# Designing an antibody against a putative ribosomal protein

The target was a putative ribosomal protein from Bacillales.

Target sequence: MEDMKMSYDKVTQAKDRLIIGLKQAEKAMKSGKAREIVLAADIDSHIKVRLVNLAEELNIPYEMVDSKKRLGKACGIEVGTAVVAIRQ

Starting antibody Fv, with each chain numbered sequentially: VH: EVQLVQSGAEVKKPGESLKISCQAFGYSSTSRLIEWIRQMPGQGLEWIGLIFLEDSFANYNENFKGQATLSADKSSSTAYLQWSSLKASDTAMYFCARRDPSPRTRRYEYYWGQGTMVTVSS VL: DVVMTQTPLSLPVTPGEPASISCTSGQSLLNSDGNYNLHWYLQKPGQSPKLLIYKASKRASGVPDRFSGSGSGTDFTLKISRVEAEDVGVYFCSQWPRGRQTFGQGTKLEIK

Every structure and binding outcome here was predicted by computation, and nothing was measured.

## Heavy-chain contacts and the light CDR3 loop

The first mutant carried heavy F52I, replacing a CDR2 phenylalanine that rested against target K30, L54 and L58. Following this substitution, the complex showed poorer predicted binding than the starting design, which stayed the current lead. The mutant could not be placed reliably on the target. Isoleucine may have been too short to cover the patch that the ring had spanned.

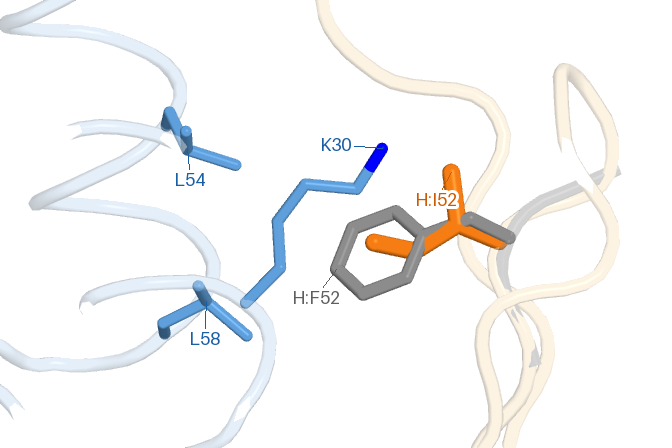
Heavy F52I overlaid on the earlier pose, with the old side chain in gray, the new one in orange and target K30, L54 and L58 in blue. Each close-up shows one of several predicted models, with close polar atoms joined by dashes; the text follows the consensus of the predictions, so the two can differ.

Light P97T changed a CDR3 proline that only grazed target L58 and N59. Compared with the current lead, it produced tighter predicted binding and was carried forward. The threonine made no more contact itself, but light W96 gained packing against target L58 and a hydrogen bond to the E57 backbone. Heavy F57 reached target K27, while heavy R99 and P101 lost contacts. Removing the rigid proline probably let the loop settle differently.

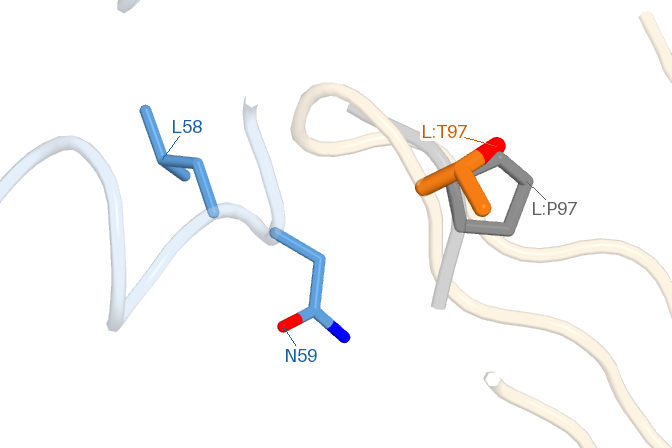
Light P97T beside target L58 and N59.

Heavy D55N altered an aspartate that formed a salt bridge with target K30. In comparison to the current lead, this mutant showed a loss of predicted affinity. The asparagine hardly met the lysine, and heavy F57 slipped off target S31. Since asparagine and aspartate are similar in size, the missing charge was the likely cause.

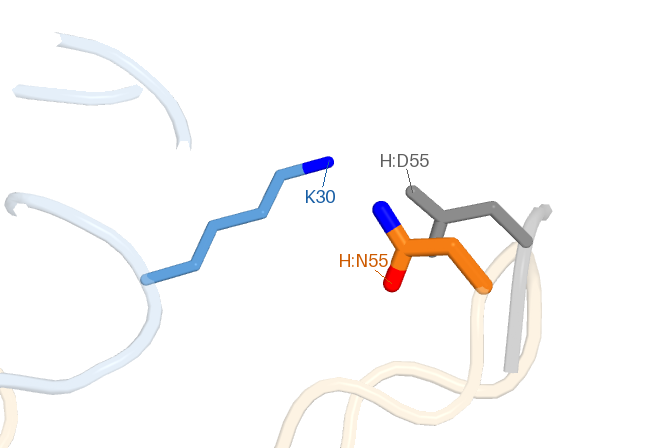
Heavy D55N beside target K30.

Heavy L33I and heavy R99E came together, replacing a leucine that lay against target E57 and an arginine with no stable contact. Set against the current lead, the mutant's modelled binding was judged far worse. No dependable pose emerged. A new negative charge near target E57 might have been repelled, but neither substitution was tested alone.

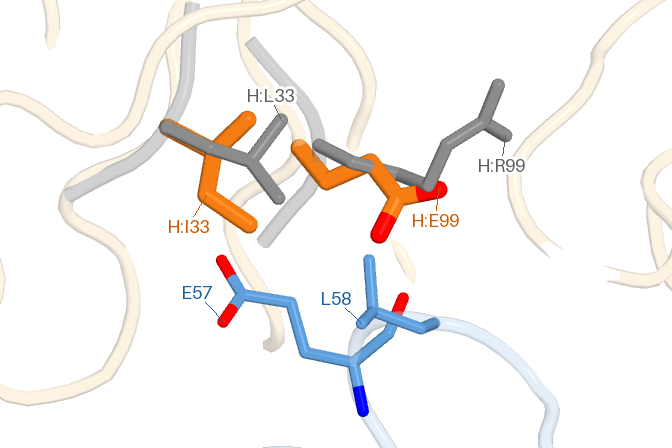
Heavy L33I and R99E overlaid on the earlier pose, with target E57 and L58.

## Light CDR3 around target L58

Light G99T put a side chain on a glycine whose backbone hydrogen-bonded to that of target L58. With it installed, the antibody was predicted to be an inferior binder. The threonine leaned on target K30, but the backbone bond disappeared and contacts shifted in both chains. Glycine can adopt backbone angles that strain threonine, and the bond may have depended on that freedom.

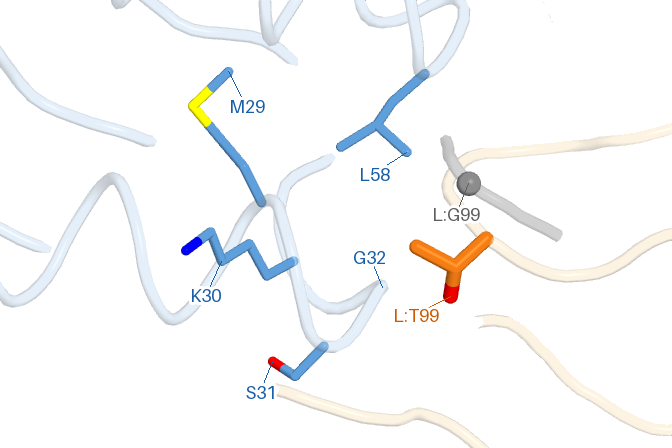
Light G99T with target M29, K30, S31, G32 and L58.

Light R98G removed an arginine that lay along target R35 and I60 and made backbone-to-backbone hydrogen bonds with L58 and N59. For predicted binding, this was harmful. The glycine merely brushed target S31 and G32, and light W96 lost its bond to target E57. The long side chain had probably helped hold the loop in register.

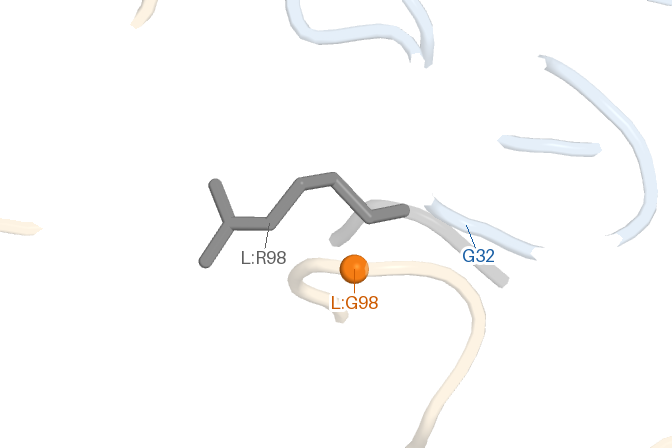
Light R98G near target G32, with the earlier binder overlaid on the new pose.

Heavy S31N was paired with light R100H. The serine had only skimmed target E57, and the arginine target S31 and G32. Following these substitutions, the complex showed severely impaired predicted binding. There was no trustworthy pose to inspect, and such faint original contacts did not explain so large an effect.

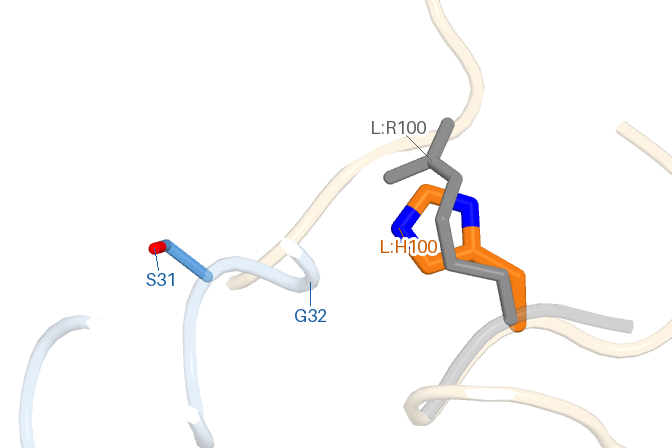
Light R100H near target S31 and G32.

Light W96K replaced a tryptophan that packed against target L58 and N59 and hydrogen-bonded to E57 and N59. Compared with the current lead, it produced looser predicted binding. Lysine kept the hydrogen bonds and the L58 contact but no longer packed against N59. Heavy N59 also lost target S31, and light R98 lost target R35. A flexible, charged side chain likely suited the space beside a leucine less well than a hydrophobic one.

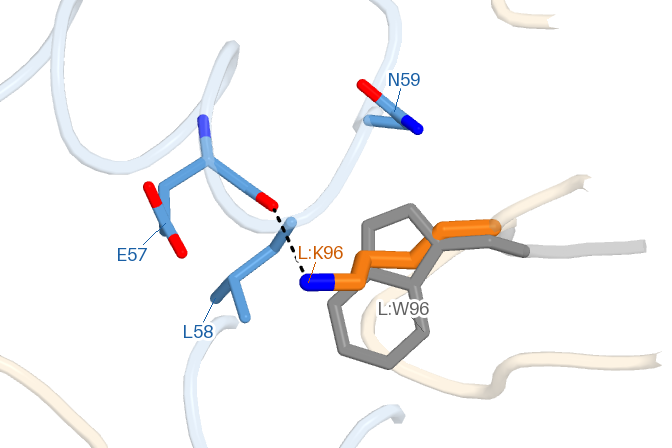
Light W96K with target E57, L58 and N59.

## The CDR1 loops and target E57 to P61

Heavy S31E and light N31L changed residues in glancing contact with target E57 and N59, respectively. In comparison to the current lead, the mutant showed essentially no change in predicted affinity, and it was not kept. The glutamate reached target R50 and the leucine reached target P61, but light N37 and R98 gave up some contacts. Gains and losses may have cancelled.

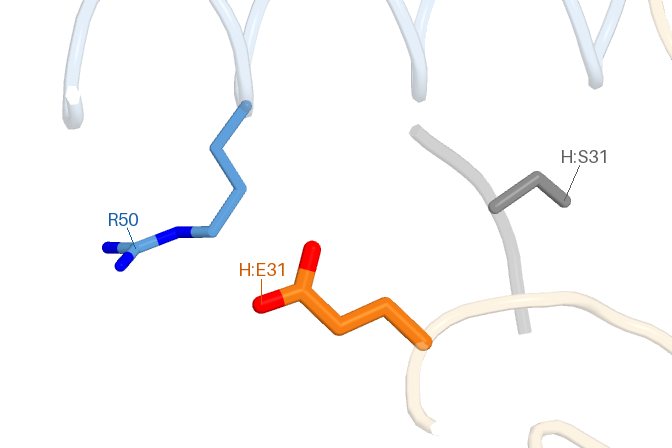
Heavy S31E beside target R50, with the earlier binder overlaid on the new pose.

Light N31F and light W96F replaced the asparagine that grazed target N59 and the tryptophan that engaged target E57, L58 and N59. Weighed against the current lead, the mutant's modelled binding was judged far better, and both substitutions were carried forward.

Light F31 spread across target N59, I60 and P61. Light F96 kept the packing against L58 and its backbone bond to N59, though not the bond to E57. Light R98 added contacts with target P61 and the R35 backbone, while light N37 lost its hydrogen bond to target N59. Aromatic rings often stack well on proline, a plausible source of the gain, but neither substitution could be credited alone.

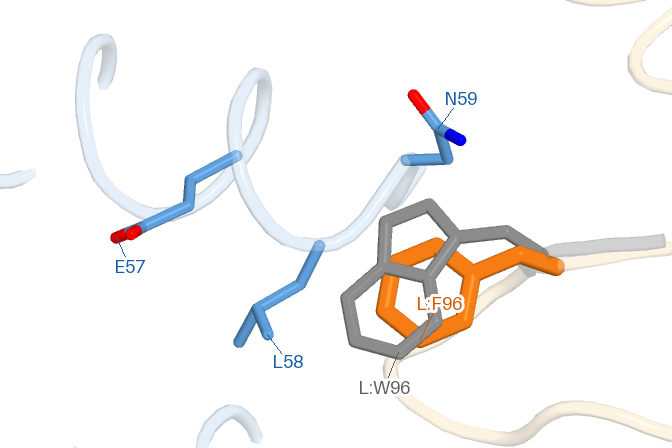
Light W96F with target E57, L58 and N59.

Heavy L33R and light F31T exchanged the leucine against target E57 and the new ring over target N59, I60 and P61. With both installed, the antibody was expected to be a weaker binder. The arginine formed a salt bridge with E57 and light N37 regained its hydrogen bond, but the threonine found no lasting contact. The polar gains apparently did not repay the lost packing.

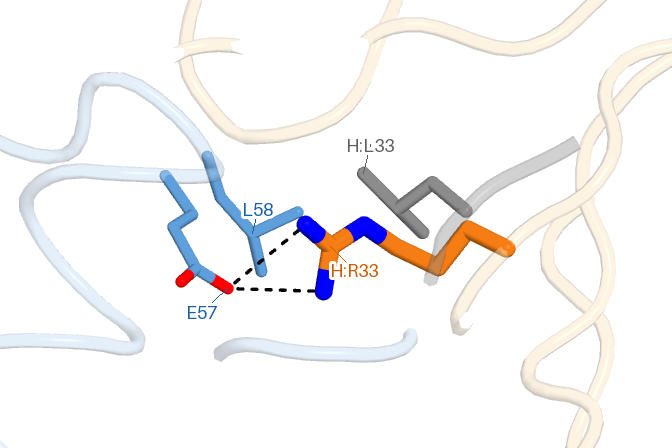
Heavy L33R beside target E57 and L58.

## Heavy CDR2 and the CDR3 loops

Heavy F57I and heavy P103R changed a ring lying across target K27, K30 and S31 and a CDR3 proline with no consistent partner. For predicted binding, the pair was beneficial, and this mutant became the current lead. Isoleucine covered the same residues as the ring, the arginine hydrogen-bonded to target N53, and light N37 bonded to target N59 again. The arginine's reach may have helped, although its effect was not isolated.

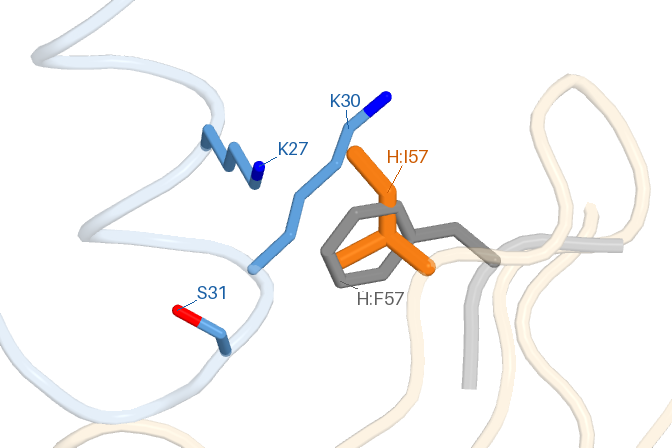
Heavy F57I against target K27, K30 and S31.

Heavy E54Q and heavy N59G replaced a glutamate without a regular contact and an asparagine resting on target S31. Following these substitutions, the complex showed greatly impaired predicted binding. The antibody adopted a different pose, with the glycine just skirting target V49 and the glutamine still unengaged. Lost packing, a more flexible loop or the altered charge could each have contributed.

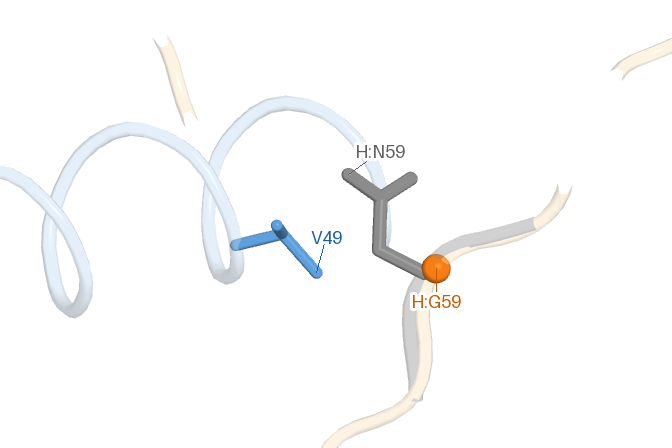
Heavy N59G near target V49, with the earlier binder overlaid on the new pose.

Light F96T was combined with light R98Y. The phenylalanine had sat against target L58, while the arginine packed along target R35, I60 and P61 and bonded to the backbones of R35, L58 and N59. Compared with the current lead, the pair produced much looser predicted binding. Threonine kept only its backbone bond to N59, tyrosine made no stable contact, and light G99 lost its bond to L58. Heavy R99 picked up a bond to target E57, but the light CDR3 loop seemed to have lost most of its hold.

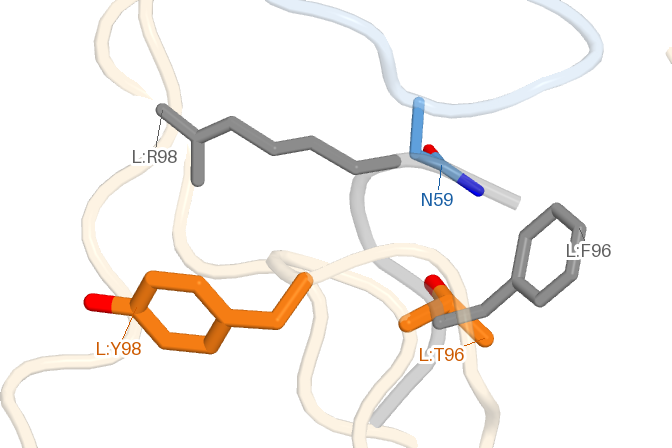
Light F96T and R98Y near target N59, with the earlier binder overlaid on the new pose.

Heavy D55W and light R98M replaced the salt-bridge partner of target K30 and that same well-connected arginine. In comparison to the current lead, this mutant showed a large loss of predicted affinity. Tryptophan lay against K30 without pairing its charge, and heavy I57 lost target K27. Methionine preserved the backbone bonds to target L58 and N59 and still touched R35, but lost I60, P61 and the hydrogen bond to R35. Hydrophobic bulk was probably a poor trade for these specific interactions.

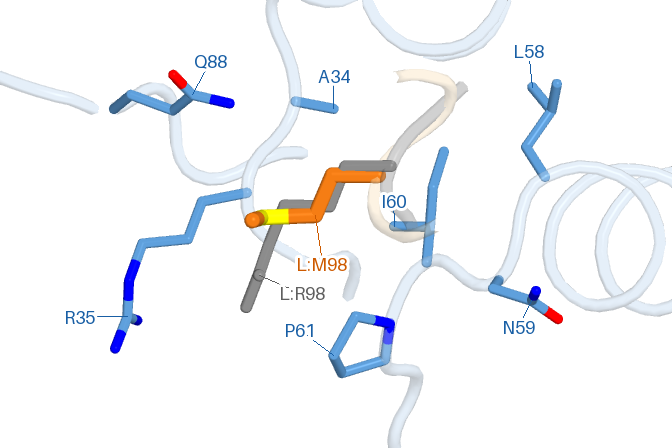
Light R98M among target A34, R35, L58, N59, I60, P61 and Q88.

## The surface around target K27, K30 and L58

Heavy F52M and heavy I57D changed the ring on target K30, L54 and L58 and the isoleucine on target K27, K30 and S31. Against the current lead, the mutant's computed binding was judged far worse. Methionine held on to K30 alone, aspartate formed a salt bridge with K27 but left S31, and light N37 lost its bond to target N59. Uncovering the target's leucines likely accounted for part of the drop.

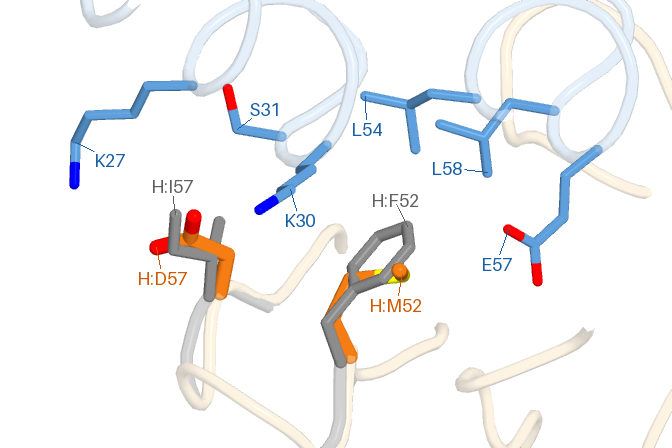
Heavy F52M and I57D with target K27, K30, S31, L54, E57 and L58.

Heavy F52Y and light F96L altered two rings that both touched target L58. With these installed, the antibody was predicted to be a roughly equivalent binder, so the current lead stood. Tyrosine retained the packing against target K30, L54 and L58 and added a hydrogen bond to E57. Leucine nestled against target L58 and N59, and light F31 reached target E56. The pair was probably tolerated because it preserved the hydrophobic cover.

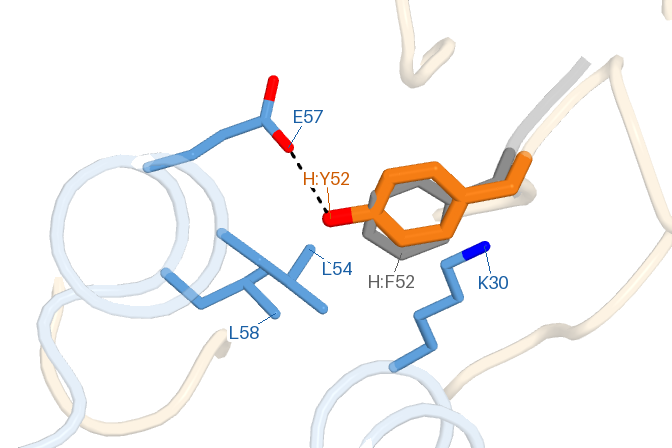
Heavy F52Y with target K30, L54, E57 and L58.

Heavy I57D was also tried alone, replacing the isoleucine across target K27, K30 and S31. For predicted binding, it was detrimental. The aspartate again paired with K27, touched K30 and lost S31, suggesting that the salt bridge did not offset reduced packing and the cost of stripping water from a charge. The decline was smaller than when heavy F52M accompanied it, which implied that the methionine had done harm of its own.

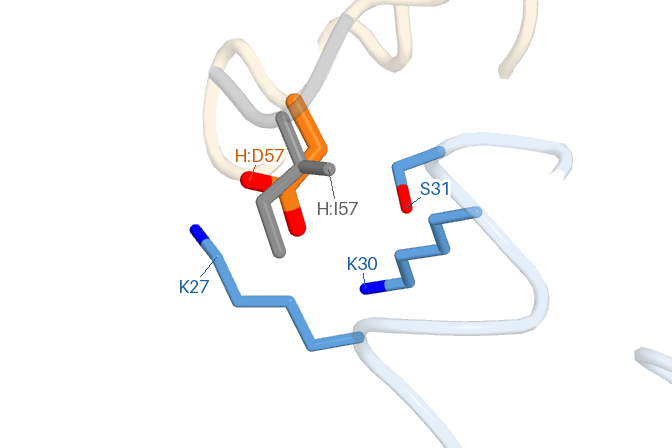
Heavy I57D against target K27, K30 and S31.

## The whole interface

The best design overall carried heavy F57I and P103R with light N31F, W96F and P97T. It was predicted to bind far better than the starting antibody, and its interface was modelled with confidence.

Final sequence: VH: EVQLVQSGAEVKKPGESLKISCQAFGYSSTSRLIEWIRQMPGQGLEWIGLIFLEDSIANYNENFKGQATLSADKSSSTAYLQWSSLKASDTAMYFCARRDPSRRTRRYEYYWGQGTMVTVSS VL: DVVMTQTPLSLPVTPGEPASISCTSGQSLLFSDGNYNLHWYLQKPGQSPKLLIYKASKRASGVPDRFSGSGSGTDFTLKISRVEAEDVGVYFCSQFTRGRQTFGQGTKLEIK

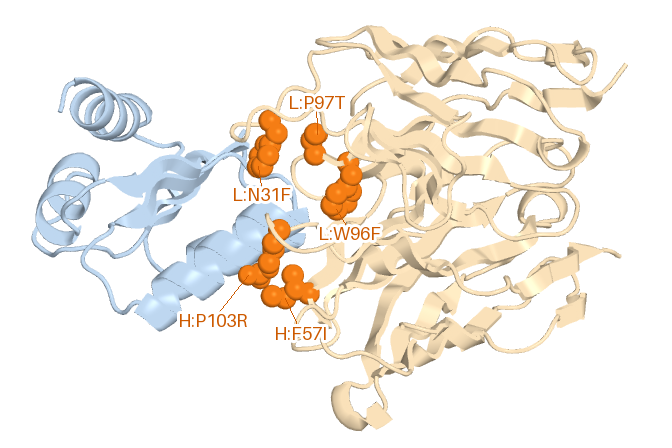
The final complex, with the target in pale blue, the antibody in pale orange and the side chains that differ from the start as orange spheres.

On the light chain, the predictions favored an aromatic ring at position 31 over target N59, I60 and P61, together with a hydrophobic side chain at 96 against target L58. They preferred threonine to proline at light 97, and favored keeping arginine at light 98 and glycine at light 99, where the loop's backbone paired with the target's.

On the heavy chain, they favored an aromatic ring at 52 over target L54 and L58, aspartate at 55 to pair with target K30, and an uncharged, hydrophobic residue at 57. Support for leucine at heavy 33, asparagine at heavy 59 and arginine at heavy 103 was less direct, since those positions changed only in double mutants.

The predictions argued against neutralizing heavy D55, replacing the ring at heavy 52 with an aliphatic side chain, placing a charge at heavy 57 or light 96, and disturbing the backbone bonds of light CDR3. Mutants that gained a salt bridge while giving up close packing were predicted to bind worse.